# Editing a nanobody against a metallopeptidase family protein

Target, a metallopeptidase family protein: MPPPRRHGGATHRANRGRRSPMMPLDLDEDAFEALVTDELDRLPDEMVDRLDNVVFVVDDRPEDGTLDLLGLYDGVALTDRDRYGFGEMPNRIILYRESLLAICADEEELREEIHITLVHEIAHYYGIDDDRLHELGWA

Starting nanobody, numbered sequentially along the chain: EVQLVESGGGLVQPGGSLTLSCAASGFSSRFAKMAWYRQAPGKKRELVAFIFRGGNTKYMDSVKGRFTISRDNAKNSVYLQMNSLRAEDTAVYYCAATRFLNGEISWGQGTLVTVSS

Predicted structure:
């Protein structure tokens, strides 16, 4: 039996409905990562206390250079792990800095988009769809 | 700046037990993984055990069944219960914690465990 393929999930700028600002926010990597850290620390304990073998990373853009992709889950959903027995490969949640900055006019908007992106990508780890996220009050 | 402080080391007889503790302080941080490493004199530092925030653990073969790693996420703390200690467990034990963002690792200063008659 071949090993299960890693599964991705994504947050796309089109799904956010936010129009591009006339003057997009500009933050360097260090400032951006500080905001990501802050938003991670603000997530509910229930959401983060069950994360296993998950790392969060920040990239400037996806490989194809698009600004349409805000975030990506590269891993195996928790609901699938019991079936295939693999927990050794890291699961990655990737936030795309330039993509997120391109749709935000200020830090308040950026924090909101980071939060939403984090929640959606964490949902892929848990195997939770959008309806379930709304039921939990996470979305 | 994250600081990791180990405690619980000491002198113990073969067959004895010790509990090591490590608490993290500094900026409010949540850790994806916490681990214990050890380094005996003249040897390379080696992984003893780790535990992910979600509870999954791994142990080096020589300590399986004797050592138990656990963590308290609310206290940002990790523990190592060491039972049936042997002379070869003598080492400086180091706490390590891996942040969620970028997998950055912080290290403690170490606590000495001596297993001797």
């Amino acid at each position: 039996m071949p090993p299960p393929r890693r599964h991705g999930g994504a947050t796309h700028r089109a799904n956010r409905g936010r129009r591009s600002p006339m003057m997009p926010l500009d933050l360097d990597e260090d400032a951006f990562e500080a905001l990501v850290t802050d938003e991670l620390d603000r997530l509910p304990d229930e959401m983060v206390d069950r994360l296993d073998n998950v790392v969060f990373v920040v990239d400037d853009r996806p490989e194809d250079g698009t600004l349409d992709l805000l975030g990506l889950y590269d891993g195996v959903a928790l609901t699938d792990r019991d079936r295939y027995g693999f927990g050794e490969m890291p699961n990655r949640i990737i936030l795309y800095r330039e993509s997120l900055l391109a749709i935000c006019a200020d830090e308040e908007e950026l924090r909101e988009e980071i939060h939403i992106t984090l929640v959606h990508e964490i949902a892929h780890y848990y195997g939770i769809d959008d309806d379930r996220l709304h039921e939990l009050g996470w979305a | 700046e994250v600081q990791l402080v180990e405690s619980g080391g000491g002198l113990v007889q073969p067959g004895g037990s010790l509990t090591l503790s490590c608490a993290a302080s500094g900026f409010s941080s949540r850790f994806a993984k916490m681990a214990w490493y050890r380094q005996a004199p003249g040897k390379k530092r080696e992984l003893v055990a780790f535990i992910f925030r979600g509870g999954n653990t791994k142990y080096m073969d020589s300590v399986k069944g004797r050592f138990t790693i656990s963590r308290d996420n609310a206290k940002n703390s990790v523990y190592l219960q060491m039972n049936s200690l042997r002379a070869e467990d003598t080492a400086v034990y180091y706490c390590a914690a891996t942040r969620f963002l970028n997998g950055e690792i912080s290290w403690g200063q170490g606590t000495l465990v001596t297993v001797s008659s």

Every structure and outcome here reflects a computational prediction of the interface, not a laboratory measurement.

## Step 1: F52→L and F100→M

With F52→L and F100→M in place, the target was predicted to be engaged less well than by the starting design, which remained the template (the best design so far). In the binder's CDR2, F52 had rested against target D52 and N53, whereas leucine reached only D52. In CDR3, methionine kept the contacts of F100 with target L51 and F56 and added V48. Hydrogen bonds appeared to target T37 and V58, but binder G54 lost its backbone bond to target L51. Neither edit could be blamed individually.

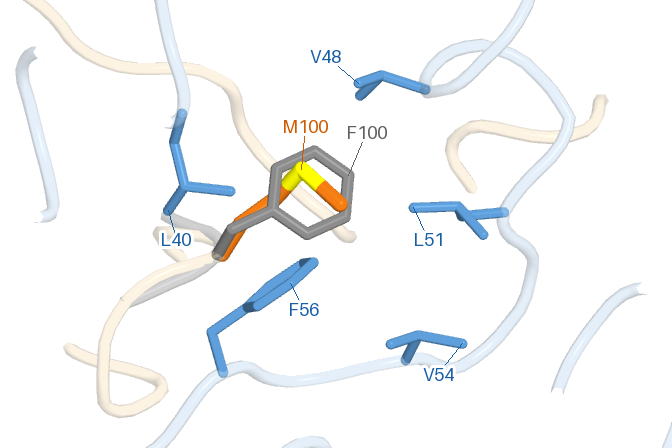
F100→M near target V48, L51 and F56, with the old side chain gray, the new one orange and target residues blue. Dashes in these pictures mark polar contacts in a single prediction; the text follows the consensus of the predictions, so the two can differ.

## Step 2: S28→T and I105→E

For predicted binding, S28→T with I105→E was beneficial, and both edits entered the template. Binder S28, in CDR1, had grazed target D41, but threonine made no lasting contact, and neither residue at CDR3 position 105 did. Instead, neighboring binder S29 gained a hydrogen bond to D41. The benefit may have been indirect, perhaps through loop positioning, and could not be assigned to either edit.

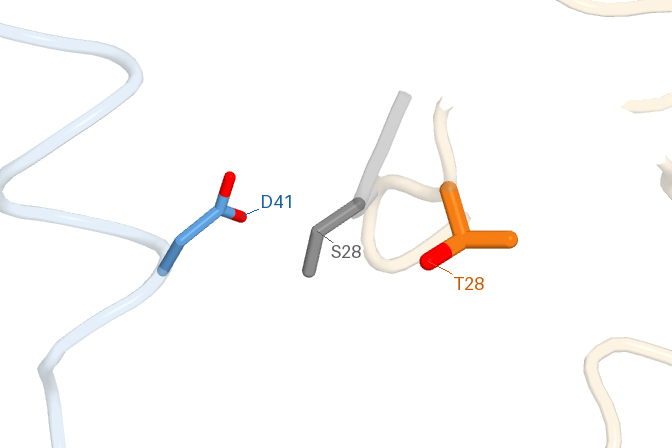
S28→T beside target D41.

## Step 3: R30→W and R99→S

In the prediction, R30→W with R99→S appeared severely detrimental to binding. Binder R30 had donated hydrogen bonds to the backbone of target L40, D41 and L43 and formed a salt bridge with D45, while binder R99 had only brushed target T37. The variant could not be placed reliably. Tryptophan lacks arginine's charge and fan of hydrogen bond donors, making position 30 the likelier, though unproven, cause.

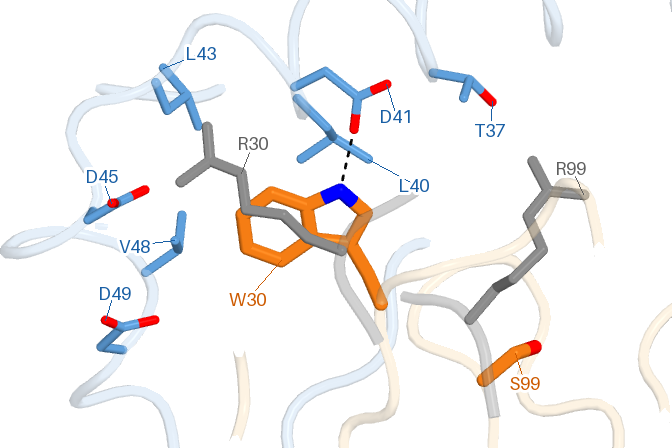
R30→W and R99→S with target T37, L40, D41, L43 and D45.

## Step 4: F31→L and F100→L

Carrying F31→L and F100→L, the nanobody was predicted to be a weaker binder than the template. Binder position 31 had no consistent contact before or after. Leucine at 100 preserved the backbone hydrogen bond and packing with target F56 but lost L51, and binder S29 lost its bond to target D41. Poorer filling of a hydrophobic patch was plausible, although F31→L could also have contributed.

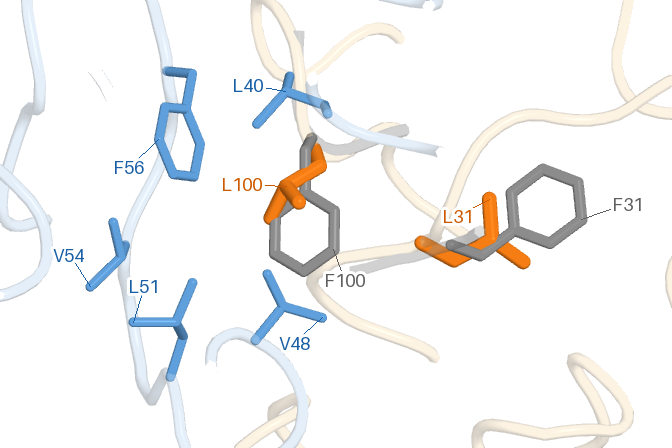
F100→L and F31→L with target L40, V48, L51, V54 and F56.

## Step 5: R53→K and G103→E

The variant with R53→K and G103→E was modelled as binding the target worse. Lysine retained arginine's contact with target V48 and its salt bridge with D49, and glutamate met target V55 more fully than glycine had. However, hydrogen bonds disappeared between binder R30 and the target D41 backbone, and between binder G54 and target D52. The cost may therefore have arisen outside the edited positions.

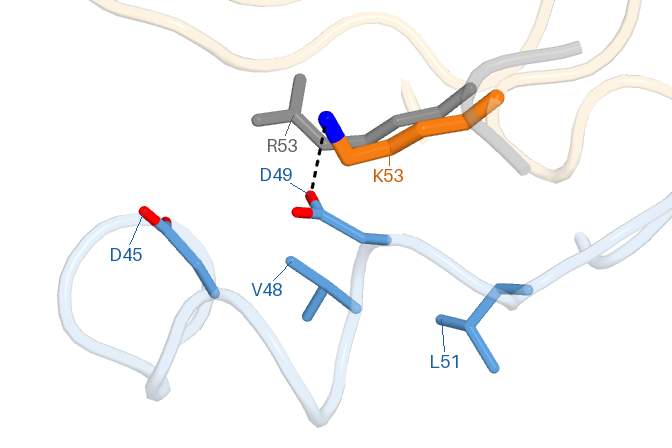
R53→K near target D45, V48, D49 and L51.

## Step 6: F100→I

F100→I was expected to weaken binding. Isoleucine kept the backbone bond and side-chain contact with target F56 but did not reach L51, and binder S29 and R30 lost hydrogen bonds to target D41. New contacts from binder L101 to target T37 and L40, and from binder N102 to target V58, did not compensate. This single edit suggested that the hydrophobic patch suited a broad aromatic ring better than a shorter, branched side chain.

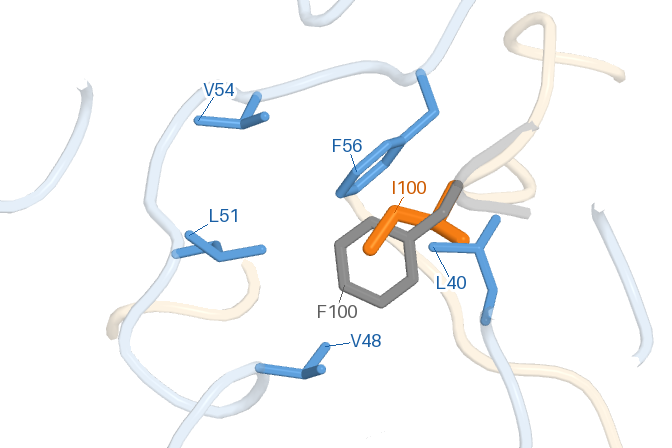
F100→I among target L40, V48, L51, V54 and F56.

## Step 7: G54→K

With G54→K in place, computed engagement of the target was far poorer than with the template. Binder G54 had used its backbone to hydrogen bond with target D49 and D52. Lysine kept the D49 bond, leaned against target R50 and formed a salt bridge with D52, while binder N56 lost its packing against D52. Charge pairing was not enough, possibly because a side chain crowded this part of CDR2.

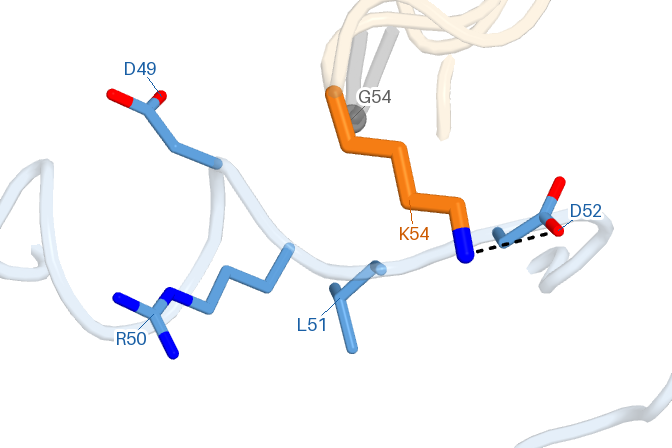
G54→K beside target D49, R50, L51 and D52.

## Step 8: G54→I

For modelled binding, G54→I was harmful. Isoleucine touched target R50 but gave up glycine's hydrogen bonds to D49 and D52. Binder F52 also lost contact with target N53, as did binder N56 with target D52. Glycine can adopt backbone angles that are difficult for branched residues, so the loop may have needed its flexibility as well as its small size.

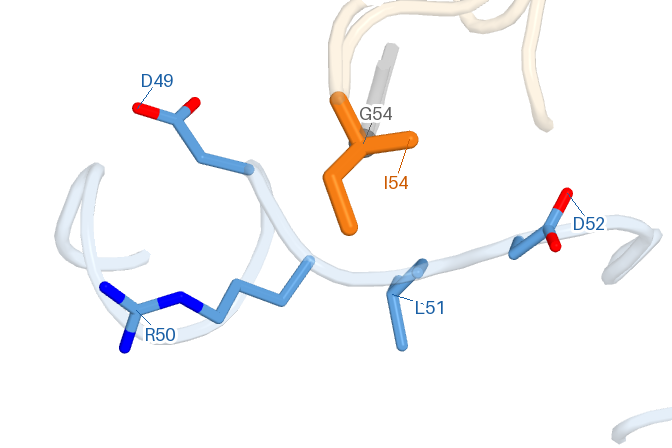
G54→I beside target D49, R50, L51 and D52.

## Step 9: R53→F

R53→F appeared beneficial to predicted binding and was carried into the template. Binder R53 had contacted target V48 and formed a salt bridge with D49. Phenylalanine kept only the V48 contact, and binder G54 lost its bond to target D52. The contacts alone did not explain the gain. One inference was that covering the nonpolar valine with a rigid ring was worth more than the salt bridge, since charged groups pay a price for shedding water.

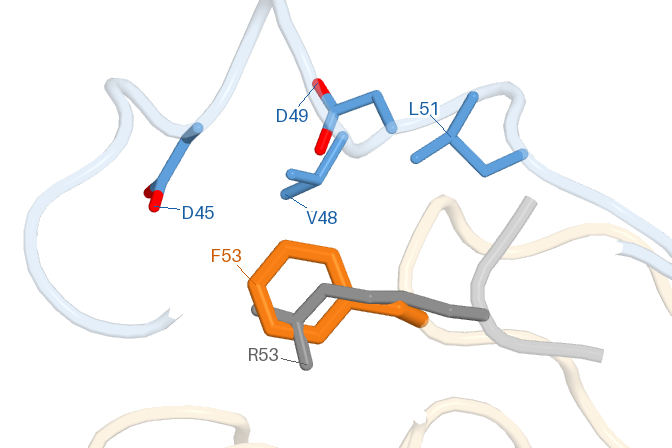
R53→F near target D45, V48, D49 and L51.

## Step 10: N102→R

Carrying N102→R, the nanobody was predicted to be a much weaker binder than the template. Binder N102 had hydrogen bonded to target E33 and paired backbone to backbone with target F56. Arginine might seem a natural partner for glutamate, yet no dependable binding arrangement emerged. Its longer side chain may not have fitted where the compact amide did.

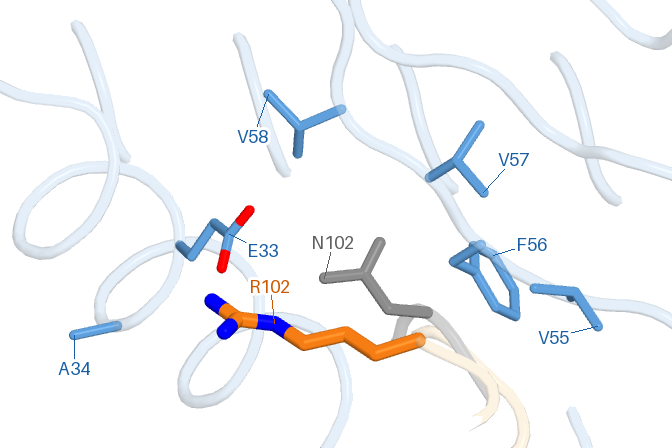
N102→R, laid onto the earlier design's pose, near target E33, F56 and V58.

## Step 11: G54→H

The G54→H variant was computed to bind the target far worse. Histidine preserved glycine's backbone bond to target D49, added a side-chain bond to that residue's backbone and lay against D49 and R50. Binder K58 also reached target F86. These gains did not account for the outcome, which nevertheless fitted the idea that the loop preferred glycine.

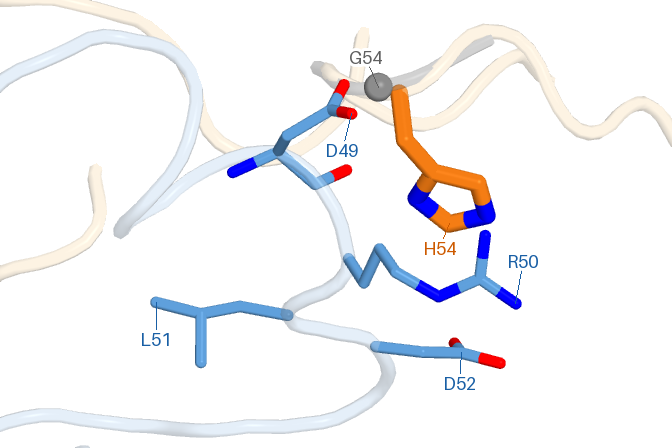
G54→H beside target D49, R50, L51 and D52.

## Step 12: R30→H

R30→H was expected to weaken binding sharply. The binder arginine's hydrogen bonds to target L40, D41 and L43 and its salt bridge with D45 gave way to a glancing contact with D41. Backbone carbonyls exposed at the end of a helix suit a positively charged donor, and histidine, shorter and mostly neutral, probably could not serve them.

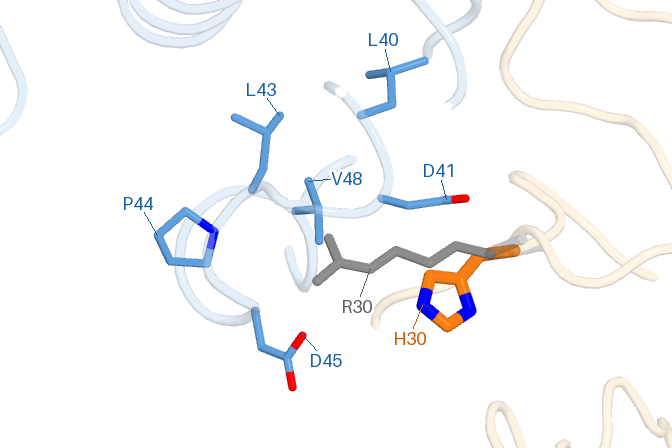
R30→H near target L40, D41, L43 and D45.

## Step 13: R30→Y

With R30→Y in place, the target was predicted to be engaged far less well than by the template. Tyrosine only skimmed target D41 and D45, reproducing none of arginine's polar network. Size alone was apparently insufficient: a neutral hydroxyl is a poor substitute for a charged guanidinium group.

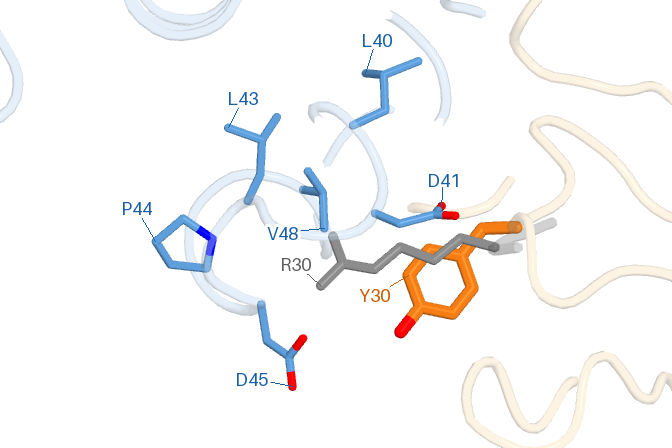
R30→Y near target L40, D41, L43 and D45.

## Step 14: F53→A

For computed binding, F53→A was very harmful. Binder F53 had covered target V48, and with alanine the nanobody's position became uncertain. A methyl group probably offered too little surface to the valine. Even the earlier arginine and lysine, with their long aliphatic stems, had reached it.

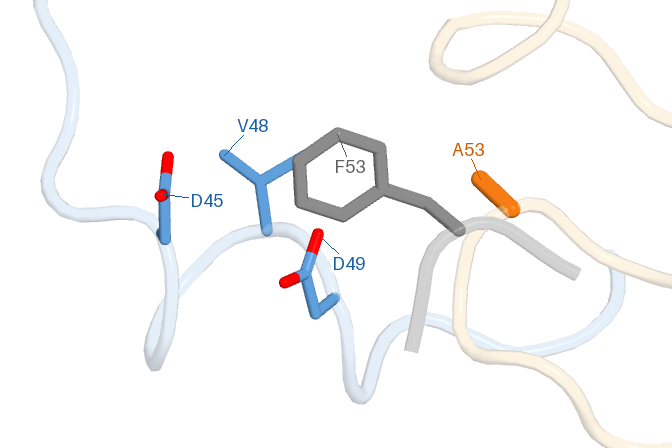
F53→A near target D45, V48 and D49.

## Step 15: F53→P

F53→P appeared strongly detrimental to modelled binding. It too removed the ring that met target V48, and no trustworthy complex resulted. Proline is nonpolar, but it has little reach and restricts the backbone, so it may also have distorted CDR2.

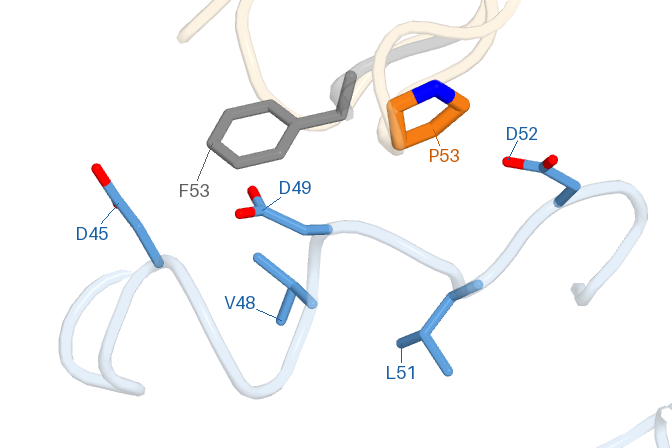
F53→P, laid onto the earlier design's pose, near target V48, D49 and D52.

## Step 16: R30→A and F100→Y

Carrying R30→A and F100→Y, the nanobody was predicted to bind far more weakly than the template. Its placement was too uncertain to show new contacts. Alanine removed the group that had bonded to target L40, D41, L43 and D45, while tyrosine added a hydroxyl to the ring facing target L51 and F56. Losing binder R30 could have sufficed, so tolerance for tyrosine remained unknown.

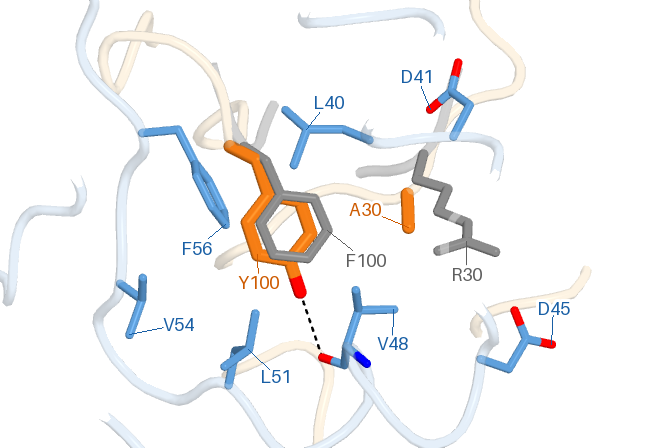
F100→Y and R30→A with target L40, D41, D45, L51 and F56.

## Step 17: F52→K and G54→K

The variant with F52→K and G54→K was modelled as binding much worse. Binder F52 had lain against target D52, and binder G54 had bonded to the target D49 backbone. Despite these acidic neighbors, the lysines yielded no convincing arrangement. G54→K had already been very damaging alone in an earlier template, leaving the role of F52→K unresolved.

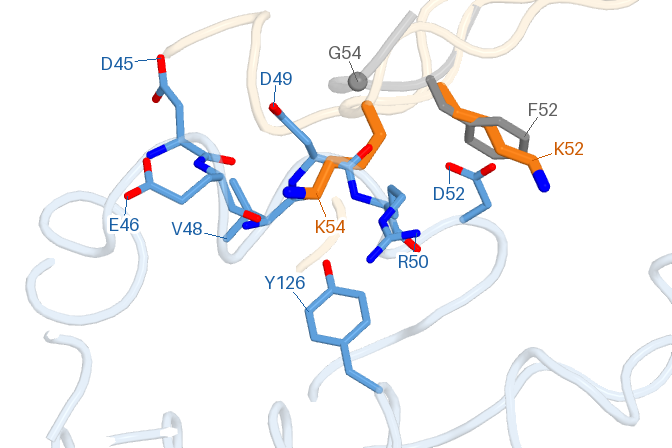
G54→K and F52→K, laid onto the earlier design's pose, near target D49, R50 and D52.

## Step 18: R99→N and F100→K

R99→N with F100→K was expected to weaken binding greatly. In the template, R99 had no persistent contact, whereas F100 sat against target L51 and F56. The variant could not be positioned with confidence. Putting a charge into that hydrophobic patch was the likelier problem, although the edits were not separated.

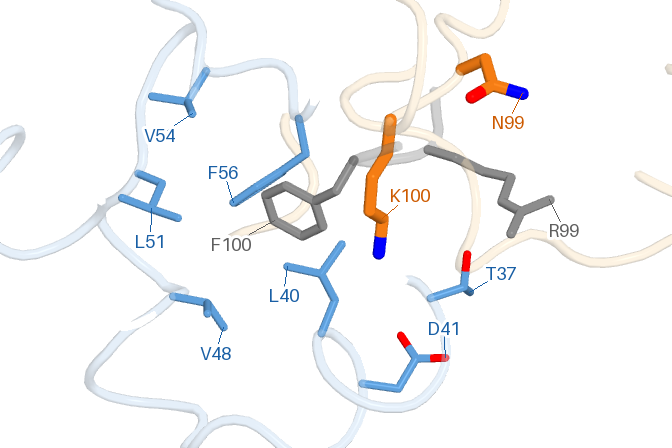
F100→K and R99→N with target T37, L40, L51 and F56.

## The resulting design

The best design came from step 9 and carried S28→T, R53→F and I105→E. It was predicted to bind far better than the starting nanobody, with moderate confidence in its modelled interface.

Final sequence: EVQLVESGGGLVQPGGSLTLSCAASGFTSRFAKMAWYRQAPGKKRELVAFIFFGGNTKYMDSVKGRFTISRDNAKNSVYLQMNSLRAEDTAVYYCAATRFLNGEESWGQGTLVTVSS

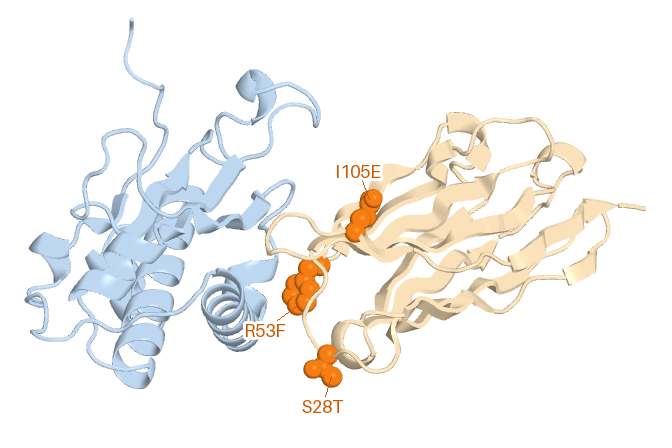
The whole final complex, with the target pale blue, the binder pale orange and the side chains changed from the start as orange spheres.

## What this target wants from a binder

In CDR1, the predictions favored arginine at binder position 30, whose long, charged side chain joined the backbone of target L40, D41 and L43 to acidic D45. Histidine and tyrosine were each very costly there. Binder T28 and E105 were favored as a pair, accompanied by a hydrogen bond from binder S29 to target D41.

In CDR2, they favored a large hydrophobic side chain at binder position 53 against target V48: phenylalanine surpassed arginine, while alanine and proline fared very poorly. Position 54 favored glycine, bonded to the target D49 backbone, over every replacement tried. Binder F52 and N56 contacted target D52, though neither was edited alone.

In CDR3, they favored phenylalanine at binder position 100 against target L51 and F56, and compact, polar asparagine at 102 beside target E33. Both bonded to the strand backbone at target F56, with binder L101 adding packing between them.

The predictions argued against shrinking the aromatic side chains at binder positions 53 and 100, adding bulk at 54, or introducing positive charge merely because an acidic target residue lay nearby. Additional contacts did not by themselves mean better predicted binding.